The target is ribosomal-protein-S18p-alanine acetyltransferase from Marinilactibacillus.

Target sequence: MKKYNASDITYRLLEEQEEVSQQLYDLSNESFEYGSPWTIKQFQETLNLPNLFYLIAEDKGKLIGFLSGSMIAFPAGALVESEAEVYNLVVGNDYKRRGIALRLIEEAKKVMLSRKITELFLEVRISNKPAILLYKKANFQPVGVRSKYYSNPKEDAIVLKCVL

Starting binder sequence: MLSVELAARLQRTRIGRKVLRAILRYLMLKPDGRGTAASAIEELREIRRDGDRAEFRDEVEFARKNVSDEDLREILEAVLE

Predicted starting complex, target first:
């Protein structure tokens, strides 16, 4: 069976009150060098926070990647442009280098556009060249720098924007 | 932790939107040092410096009274003087 068949992977916005906190934790725990930065309880708490969203990638029901972010907008009828941000992008170790990270980004753009959000922002460490290249491929452009934004170590962040 | 009512209220003003953004970033921590208490405090201090200080105080005080997370409450208190 082909391991590199992206057509078997499904992508969807996580629905309100879905009970996937254990799956998010397990994926994060295997994907980060020192284990998950969040506990299962912290995932439970963030899954229902207003303005936050999770887009997930699944292989036959198994959670194998996710993108998280926020949407901040005025209610319908407001004249102010709505903004969205990407916070985290995680792909399981066994699923890396299959275009899943790029696909998660592109699916997030579709969700944002369907909600009439026209700009998507994110920040990355200036030293994170793999991530910068990925976002450039996804049509993000640099629009600024946040000096000494990160800690441990202290480092500048590049602010990237994609116009949808 | 962060209620629908609080989020809706903060989104009514430009300063409130920035405060909400800082709160959401803090809550969505990353292993490479993003979203620490120190970075959240610095982001909020930038918002205070760049905007109307009375409006900043009103938005942050409202958020402080309405969050249940102790660490977040301490962050919000740290920028109220």
């Amino acid at each position: 069976m082909k391991k590199y068949n992206a057509s078997d992977i499904t992508y969807r916005l996580l629905e309100e009150q879905e009970e996937v906190s254990q799956q998010l934790y397990d994926l994060s725990n295997e994907s980060f060098e020192y284990g998950s930065p969040w506990t299962i309880k912290q995932f439970q708490e963030t899954l229902n926070l207003p303005n936050l969203f999770y887009l997930i990638a699944e292989d036959k029901g198994k959670l194998i990647g996710f993108l998280s972010g926020s949407m901040i907008a005025f209610p319908a009828g407001a004249l102010v442009e709505s903004e969205a941000e990407v916070y985290n992008l995680v792909v399981g170790n066994d699923y890396k280098r299959r275009g899943i990270a790029l696909r998660l980004i592109e699916e997030a753009k579709k969700v944002m556009l369907s909600r009439k959000i026209t700009e998507l922002f994110l920040e990355v460490r200036i030293s994170n060249k793999p991530a910068i290249l990925l976002y450039k491929k996804a049509n993000f452009q640099p629009v600024g720098v946040r000096s000494k934004y990160y800690s441990n170590p202290k480092e500048d962040a590049i602010v990237l924007k994609c116009v949808l | 932790m962060l209620s629908v009512e609080l989020a809706a209220r903060l989104q009514r003003t430009r300063i409130g939107r920035k405060v909400l953004r800082a709160i959401l970033r803090y809550l969505m921590l990353k292993p490479d040092g993003r979203g620490t208490a120190a970075s959240a405090i610095e982001e909020l201090r930038e918002i205070r410096r760049d905007g109307d200080r009375a409006e900043f105080r009103d938005e942050v005080e409202f958020a402080r009274k309405n969050v249940s997370d102790e660490d977040l409450r301490e962050i919000l208190e740290a920028v109220l003087e």

All structures and outcomes below come from a computational model and remain plausible but untested predictions.

## Mutant 1: T13F, K30L

Binder T13, in a loop, only grazed target F74, and K30, in the binder's second helix, had no steady contact. The pair of changes was predicted to weaken binding greatly, and the starting design was retained. The model could not place the mutant with confidence, and the sparse original contacts did not explain the loss.

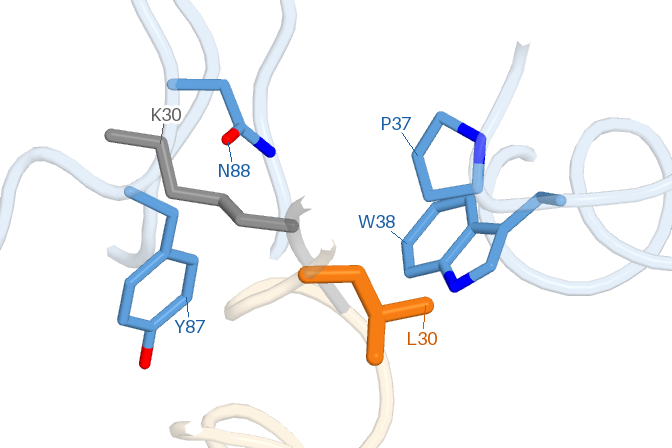
K30L near target P37, W38, Y87 and N88, with the old side chain in gray, the new one in orange and target residues in blue. Only one of the repeated predictions is pictured each time, with dashes for its possible hydrogen bonds; only those that persist from model to model count as bonds in the text.

## Mutant 2: L2I, A38R

Binder L2, in the N-terminal loop, lay against target L49, while A38, in the third helix, made no lasting contact. The modelled interaction got stronger, and both changes were carried forward. I2 still met target L49, R38 found no steady partner, and binder L24 lost touch with target I72, so the contacts left the gain unexplained.

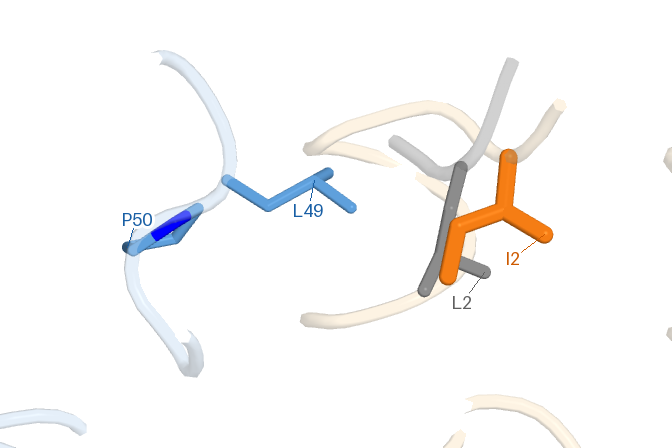
L2I beside target L49 and P50.

## Mutant 3: S3I, R25M

Binder S3 brushed target L49. R25, in the second helix, formed salt bridges with target E85 and E123 and rested on Y87, close to the like-charged R146. This mutant was predicted to bind far more weakly than the best design so far. No reliable arrangement of the complex emerged. Methionine cannot form salt bridges, which may have mattered, but its effect could not be separated from that of S3I.

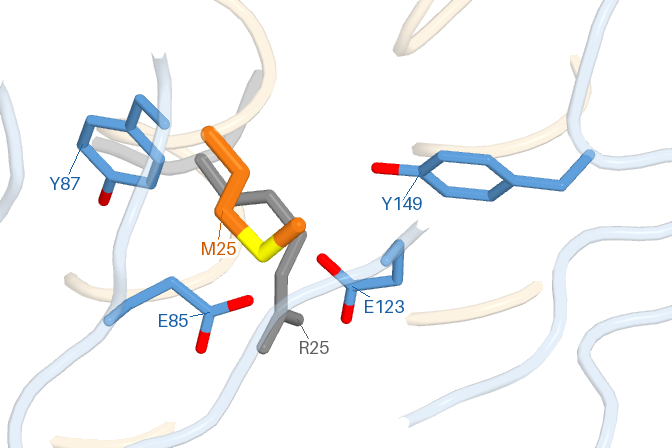
R25M with target E85, Y87, E123 and Y149.

## Mutant 4: L24M, L29S

In the binder's second helix, L24 packed against target L52 and L29 against target Y87. Together the changes were expected to hurt. M24 reached target L49, L52 and Y87, but S29 made no steady contact, and binder R25 also came off target Y87. The wider reach of methionine may not have made up for the packing lost around that ring.

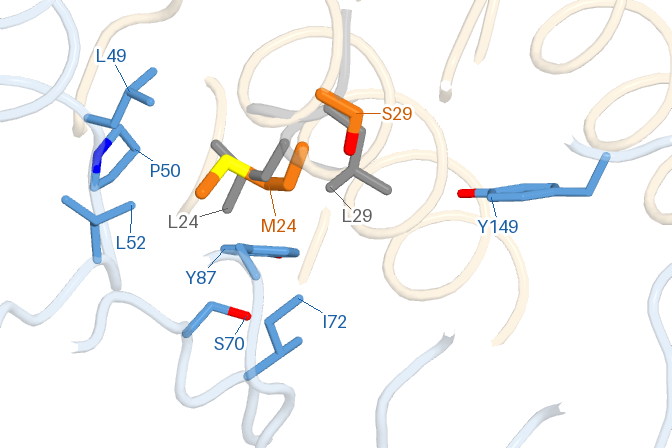
L24M and L29S among target L49, L52, Y87 and Y149.

## Mutant 5: L20F, L24Q

Binder L20 and L24, a helical turn apart, touched target I72 and L52, respectively. Replacing them was predicted to diminish binding. F20 lay against target N51 instead of I72, which also lost its contact with binder Q11. Q24 stayed on target L52 and hydrogen-bonded to N51 and Y87. These polar bonds were probably a poor exchange for leucine packing on a hydrophobic patch.

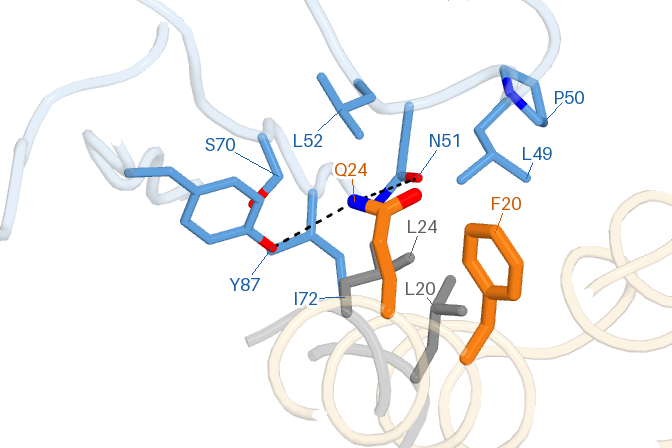
L24Q and L20F with target N51, L52, I72 and Y87.

## Mutant 6: M1Q, L24N, D32S

Binder M1 rested on target E45, L24 on target L52, and D32, at the end of the second helix, on target P37. The modelled interaction became much weaker. Q1 added a hydrogen bond to target E45 and N24 remained on L52, but S32 hardly reached P37. Binder Q11 and R17 both left target I72. Poorer coverage of nonpolar surface was a plausible cause, although no single change could be blamed.

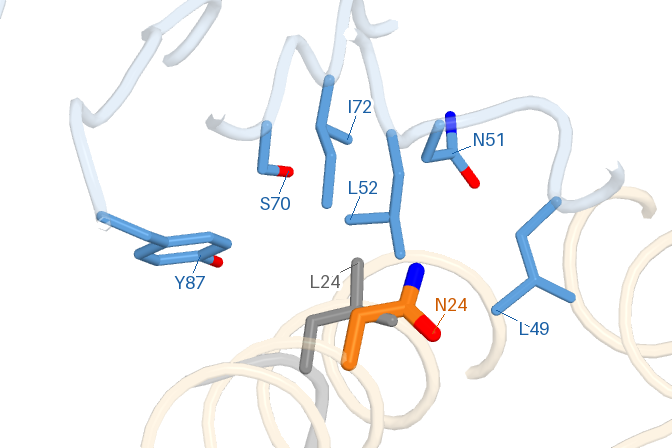
L24N near target L49, L52, I72 and Y87.

## Mutant 7: D32Y, R34P

Binder D32 touched target P37. R34, at the start of the third helix, hydrogen-bonded to target N88 and the backbone of Y87, and lay against Y150. The mutant was predicted to bind more tightly and became the best design so far.

Y32 packed against target F32 and Y150, hydrogen-bonded to N88, and made a backbone-to-backbone hydrogen bond with S151. P34 only skimmed target S151, while binder L29 and T36 gained contact with target Y149. Tyrosine appeared to take over much of the arginine's role, offering a ring to the aromatic neighbours along with hydrogen bonding. Proline may also have steadied the start of the helix.

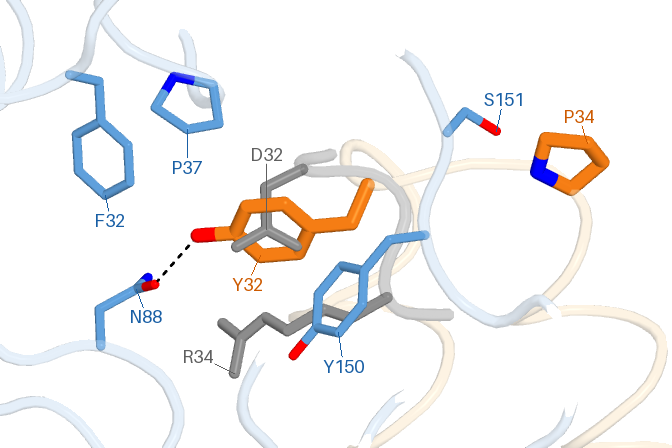
D32Y and R34P with target F32, P37, N88, Y150 and S151, the old binder laid onto the new pose.

## Mutant 8: R14L, R25F

Binder R14, early in the second helix, had only marginal contact with target F74 and V80. R25 bridged target E85 and E123 and lay along Y87 and R146. The changes were predicted to weaken binding. L14 settled on target F74 and V80, but F25 sat against target E85, E123 and Y149 with no charge to offer. Covering carboxylates with a nonpolar ring was probably costly.

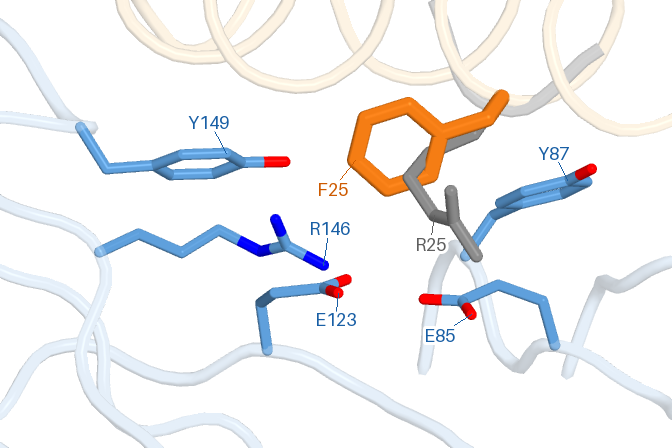
R25F amid target E85, Y87, E123, R146 and Y149.

## Mutant 9: R21N, G35L, S39D

Binder R21 packed against target I72. In the third helix, G35 grazed target K148 and Y149, while S39 hydrogen-bonded to target R146 and touched Y149. This combination was expected to hurt substantially. N21 stayed on target I72, L35 found no partner, and D39 lost the bond to target R146 despite its complementary charge. Binder Y32 and R38 also lost their contacts with target Y150 and K148, suggesting that the third helix no longer fitted this loop well.

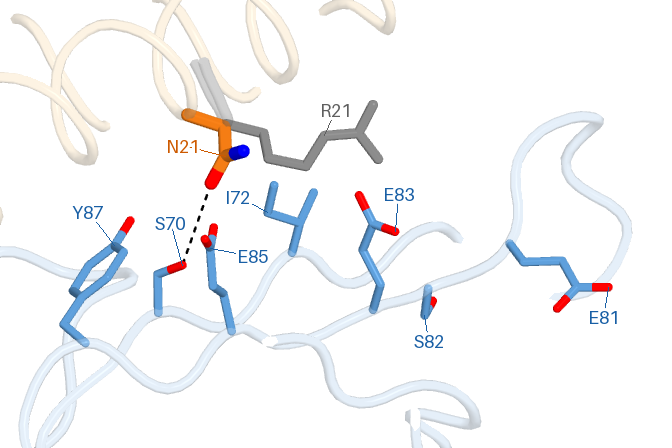
R21N near target I72, E83, E85 and Y87.

## Mutant 10: I2K, R25K

Binder I2 lay on target L49, and R25 paired with both target E85 and E123. With lysine at the two positions, the modelled interaction got weaker. K2 made no steady contact. K25 kept the target E123 salt bridge and Y87 packing and hydrogen-bonded to Y149, but no longer paired with E85. Binder R17 and L20 also came away from target I72. The loss could have reflected reduced hydrophobic packing, lysine's narrower charged tip, or both.

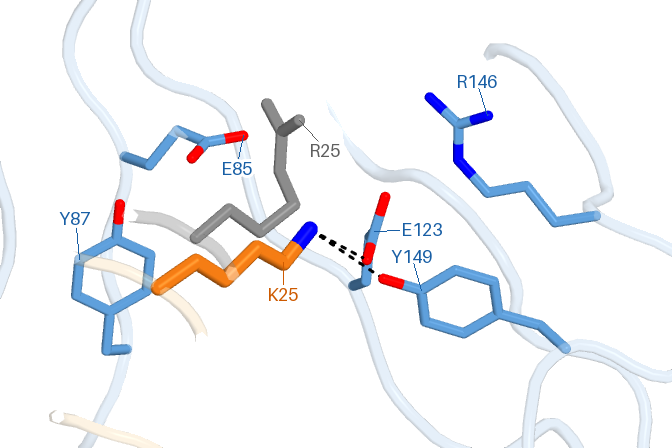
R25K with target E85, Y87, E123 and Y149.

## Mutant 11: V4Y, R14I, R25D

Binder V4, in the first helix, touched target P50, R14 skimmed target F74 and V80, and R25 bridged target E85 and E123. Predicted binding was essentially unchanged, and the best design so far was kept.

Y4 stayed on target P50 and added hydrogen bonds to E16 and the backbone of N48, while I14 packed against target F74. D25 hydrogen-bonded to target Y87 but sat near the like-charged E85. Gains elsewhere may have offset the charge reversal. In this combination, at least, the R25 salt bridges were dispensable.

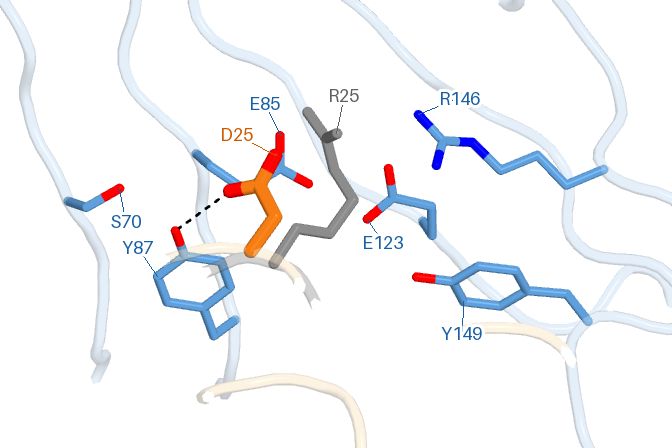
R25D beside target E85, Y87, E123 and R146.

## Mutant 12: R25D, L29K

Binder R25 held the salt bridges to target E85 and E123, and L29, one turn along, rested on target Y87 and Y149. The pair was predicted to diminish binding. K29 took over both salt bridges, though close to target R146, and D25 again lay near target E85. Binder L24 lost contact with target L52. Relocating the positive charge apparently did not compensate for the like-charge contacts and lost packing.

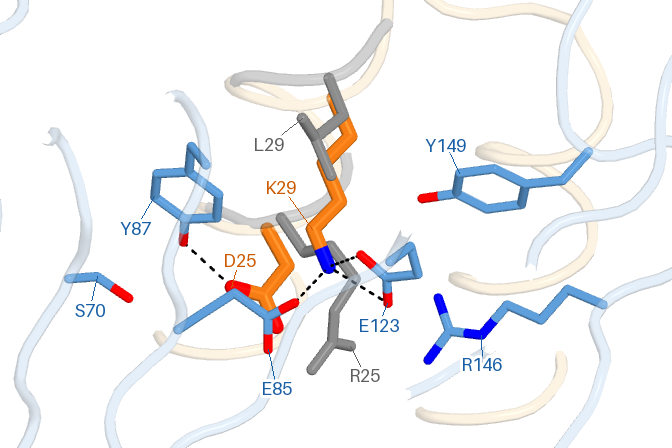
R25D and L29K with target E85, Y87, E123, R146 and Y149.

## Mutant 13: L24M, G35V

Binder L24 packed against target L52, and G35 lay at the edge of target K148 and Y149. Much weaker binding was predicted for this mutant. M24 left target L52 and only brushed L49 and Y87. V35 touched target Y149, but binder L29 lost that contact and Y32 lost its hydrogen bond to target N88. As in mutant 9, a side chain at binder position 35 may have disturbed the fit against the target loop, although L24M could also have contributed.

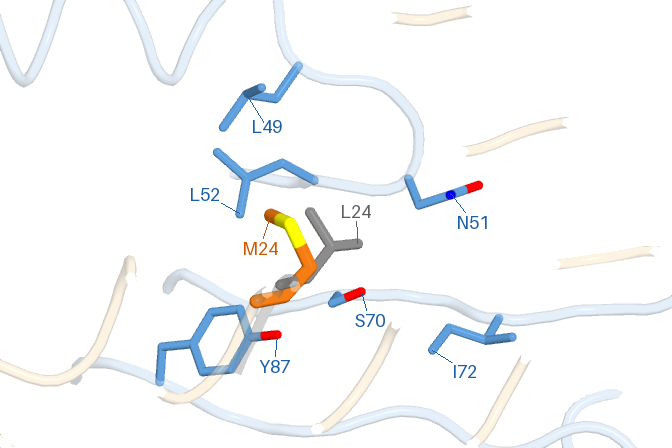
L24M near target L49, L52 and Y87.

## Mutant 14: M1H, Y32I, R38D

Binder M1 touched target T46 and L49, Y32 engaged target F32, N88, Y150 and S151, and R38 hydrogen-bonded to the backbone of target K148. The three changes were predicted to weaken binding sharply. H1 moved to target E45, I32 met target P37 and W38 instead of the tyrosine's partners, and D38 had no steady contact. Binder L29 and T36 also left target Y149. Loosening of the hold on the target's K148–S151 loop was the likely cause.

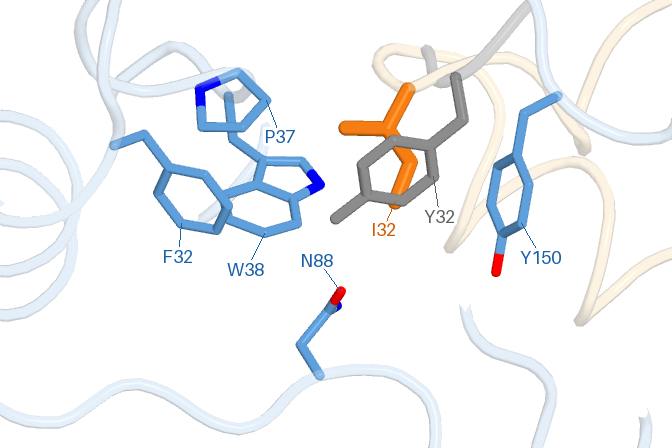
Y32I with target F32, P37, W38, N88 and Y150.

## Mutant 15: M1Y, R17V

Binder M1 rested on target T46 and L49, and R17, in the second helix, lay across target I72 and F74. The modelled interaction weakened markedly. Y1 touched target E45 and L49, while V17 met target F74 and V80 but not I72. Binder M28 lost a backbone hydrogen bond to target W38. Valine may have been too short to replace arginine's long chain, and it also suits helices less well.

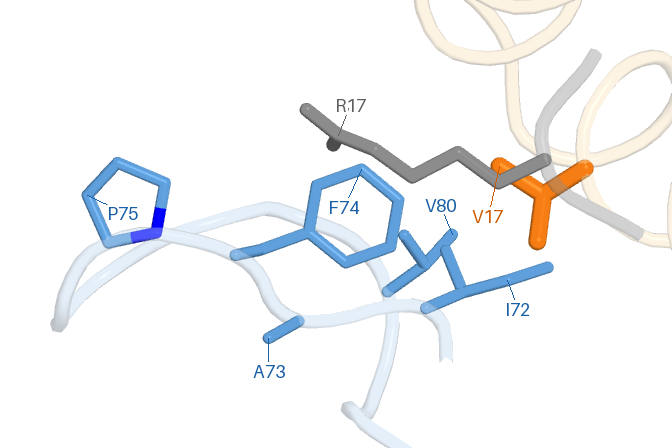
R17V near target I72, F74 and V80.

## Mutant 16: R17M, G33H

Binder R17 spanned target I72 and F74, and G33, in the loop between the second and third helices, grazed target Y149 and S151. These changes were expected to hurt. M17 preserved both of arginine's contacts. H33 packed against target Y150, but binder Y32 lost that contact and L29 left target Y149. Histidine may have displaced a better-fitting neighbour or strained a turn suited to glycine.

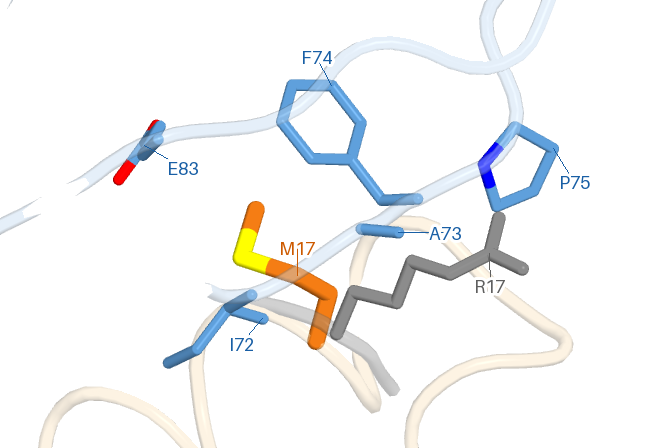
R17M against target I72 and F74.

## Mutant 17: I23M, L29S, E43D

Binder I23, in the second helix, and E43, in the third, had no steady contacts, whereas L29 packed against target Y87 and Y149. This set was predicted to boost binding and was carried forward.

M23 still had no partner, S29 both touched and hydrogen-bonded to target Y149, and D43 formed a salt bridge with target R146. Either new polar contact could have helped. In mutant 4, which lacked the binder's Y32 and P34, S29 had made no steady contact, so its value probably depended on its surroundings.

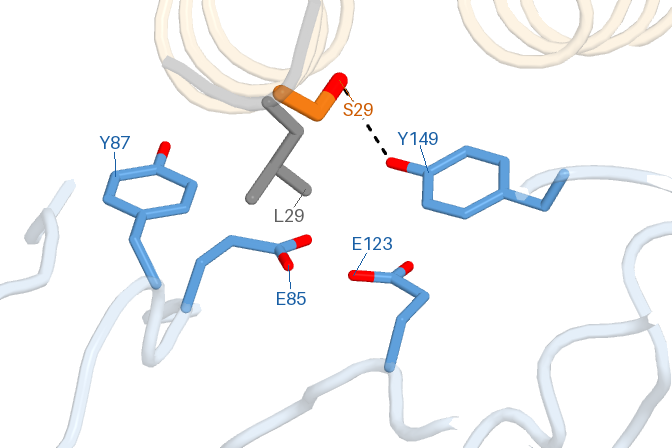
L29S with target E85, Y87, E123 and Y149.

## The final design

Mutant 17 was the best design overall and was predicted to bind far more tightly than the starting binder, with a confidently modelled interface. It carried L2I, I23M, L29S, D32Y, R34P, A38R and E43D.

Final binder sequence: MISVELAARLQRTRIGRKVLRAMLRYLMSKPYGPGTARSAIEDLREIRRDGDRAEFRDEVEFARKNVSDEDLREILEAVLE

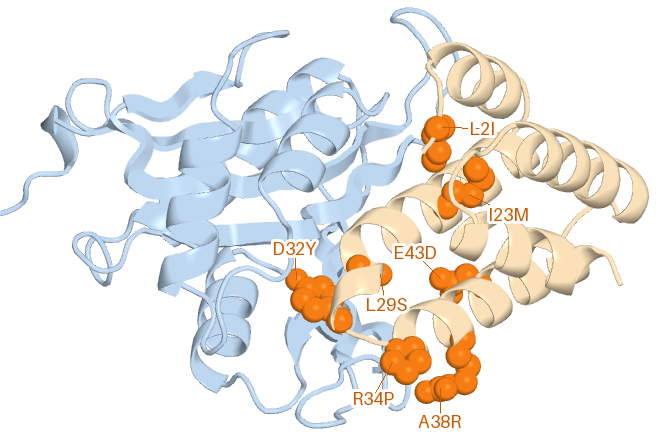
The whole final complex, with the target in pale blue, the binder in pale orange and side chains that differ from the start as orange spheres.

## What the predictions favored

The binder's second helix carried most of the interface. The predictions favored nonpolar packing from its L20, L24 and M28 on target I72, L52, T46 and Y87, and a long side chain at position 17 across target I72 and F74. Binder R21 and R25 complemented target E83, E85 and E123, although aspartate at 25 was tolerated in one combination. At the binder's N-terminus, nonpolar M1 and I2 suited target L49 and P50.

The target's R146–S151 loop favored aromatic packing and well-placed polar groups. Binder Y32, introduced with P34, engaged target N88, Y150 and S151. Small polar residues at binder positions 29, 36 and 39 met target Y149, R38 bonded to the backbone of target K148, and D43 paired with target R146.

The predictions disfavored mutants that replaced binder M1, R17 or L24, put side chains on G33 or G35, or removed Y32, and added contacts often came at the expense of existing ones. Because every mutant combined several changes, these preferences were inferences rather than isolated effects.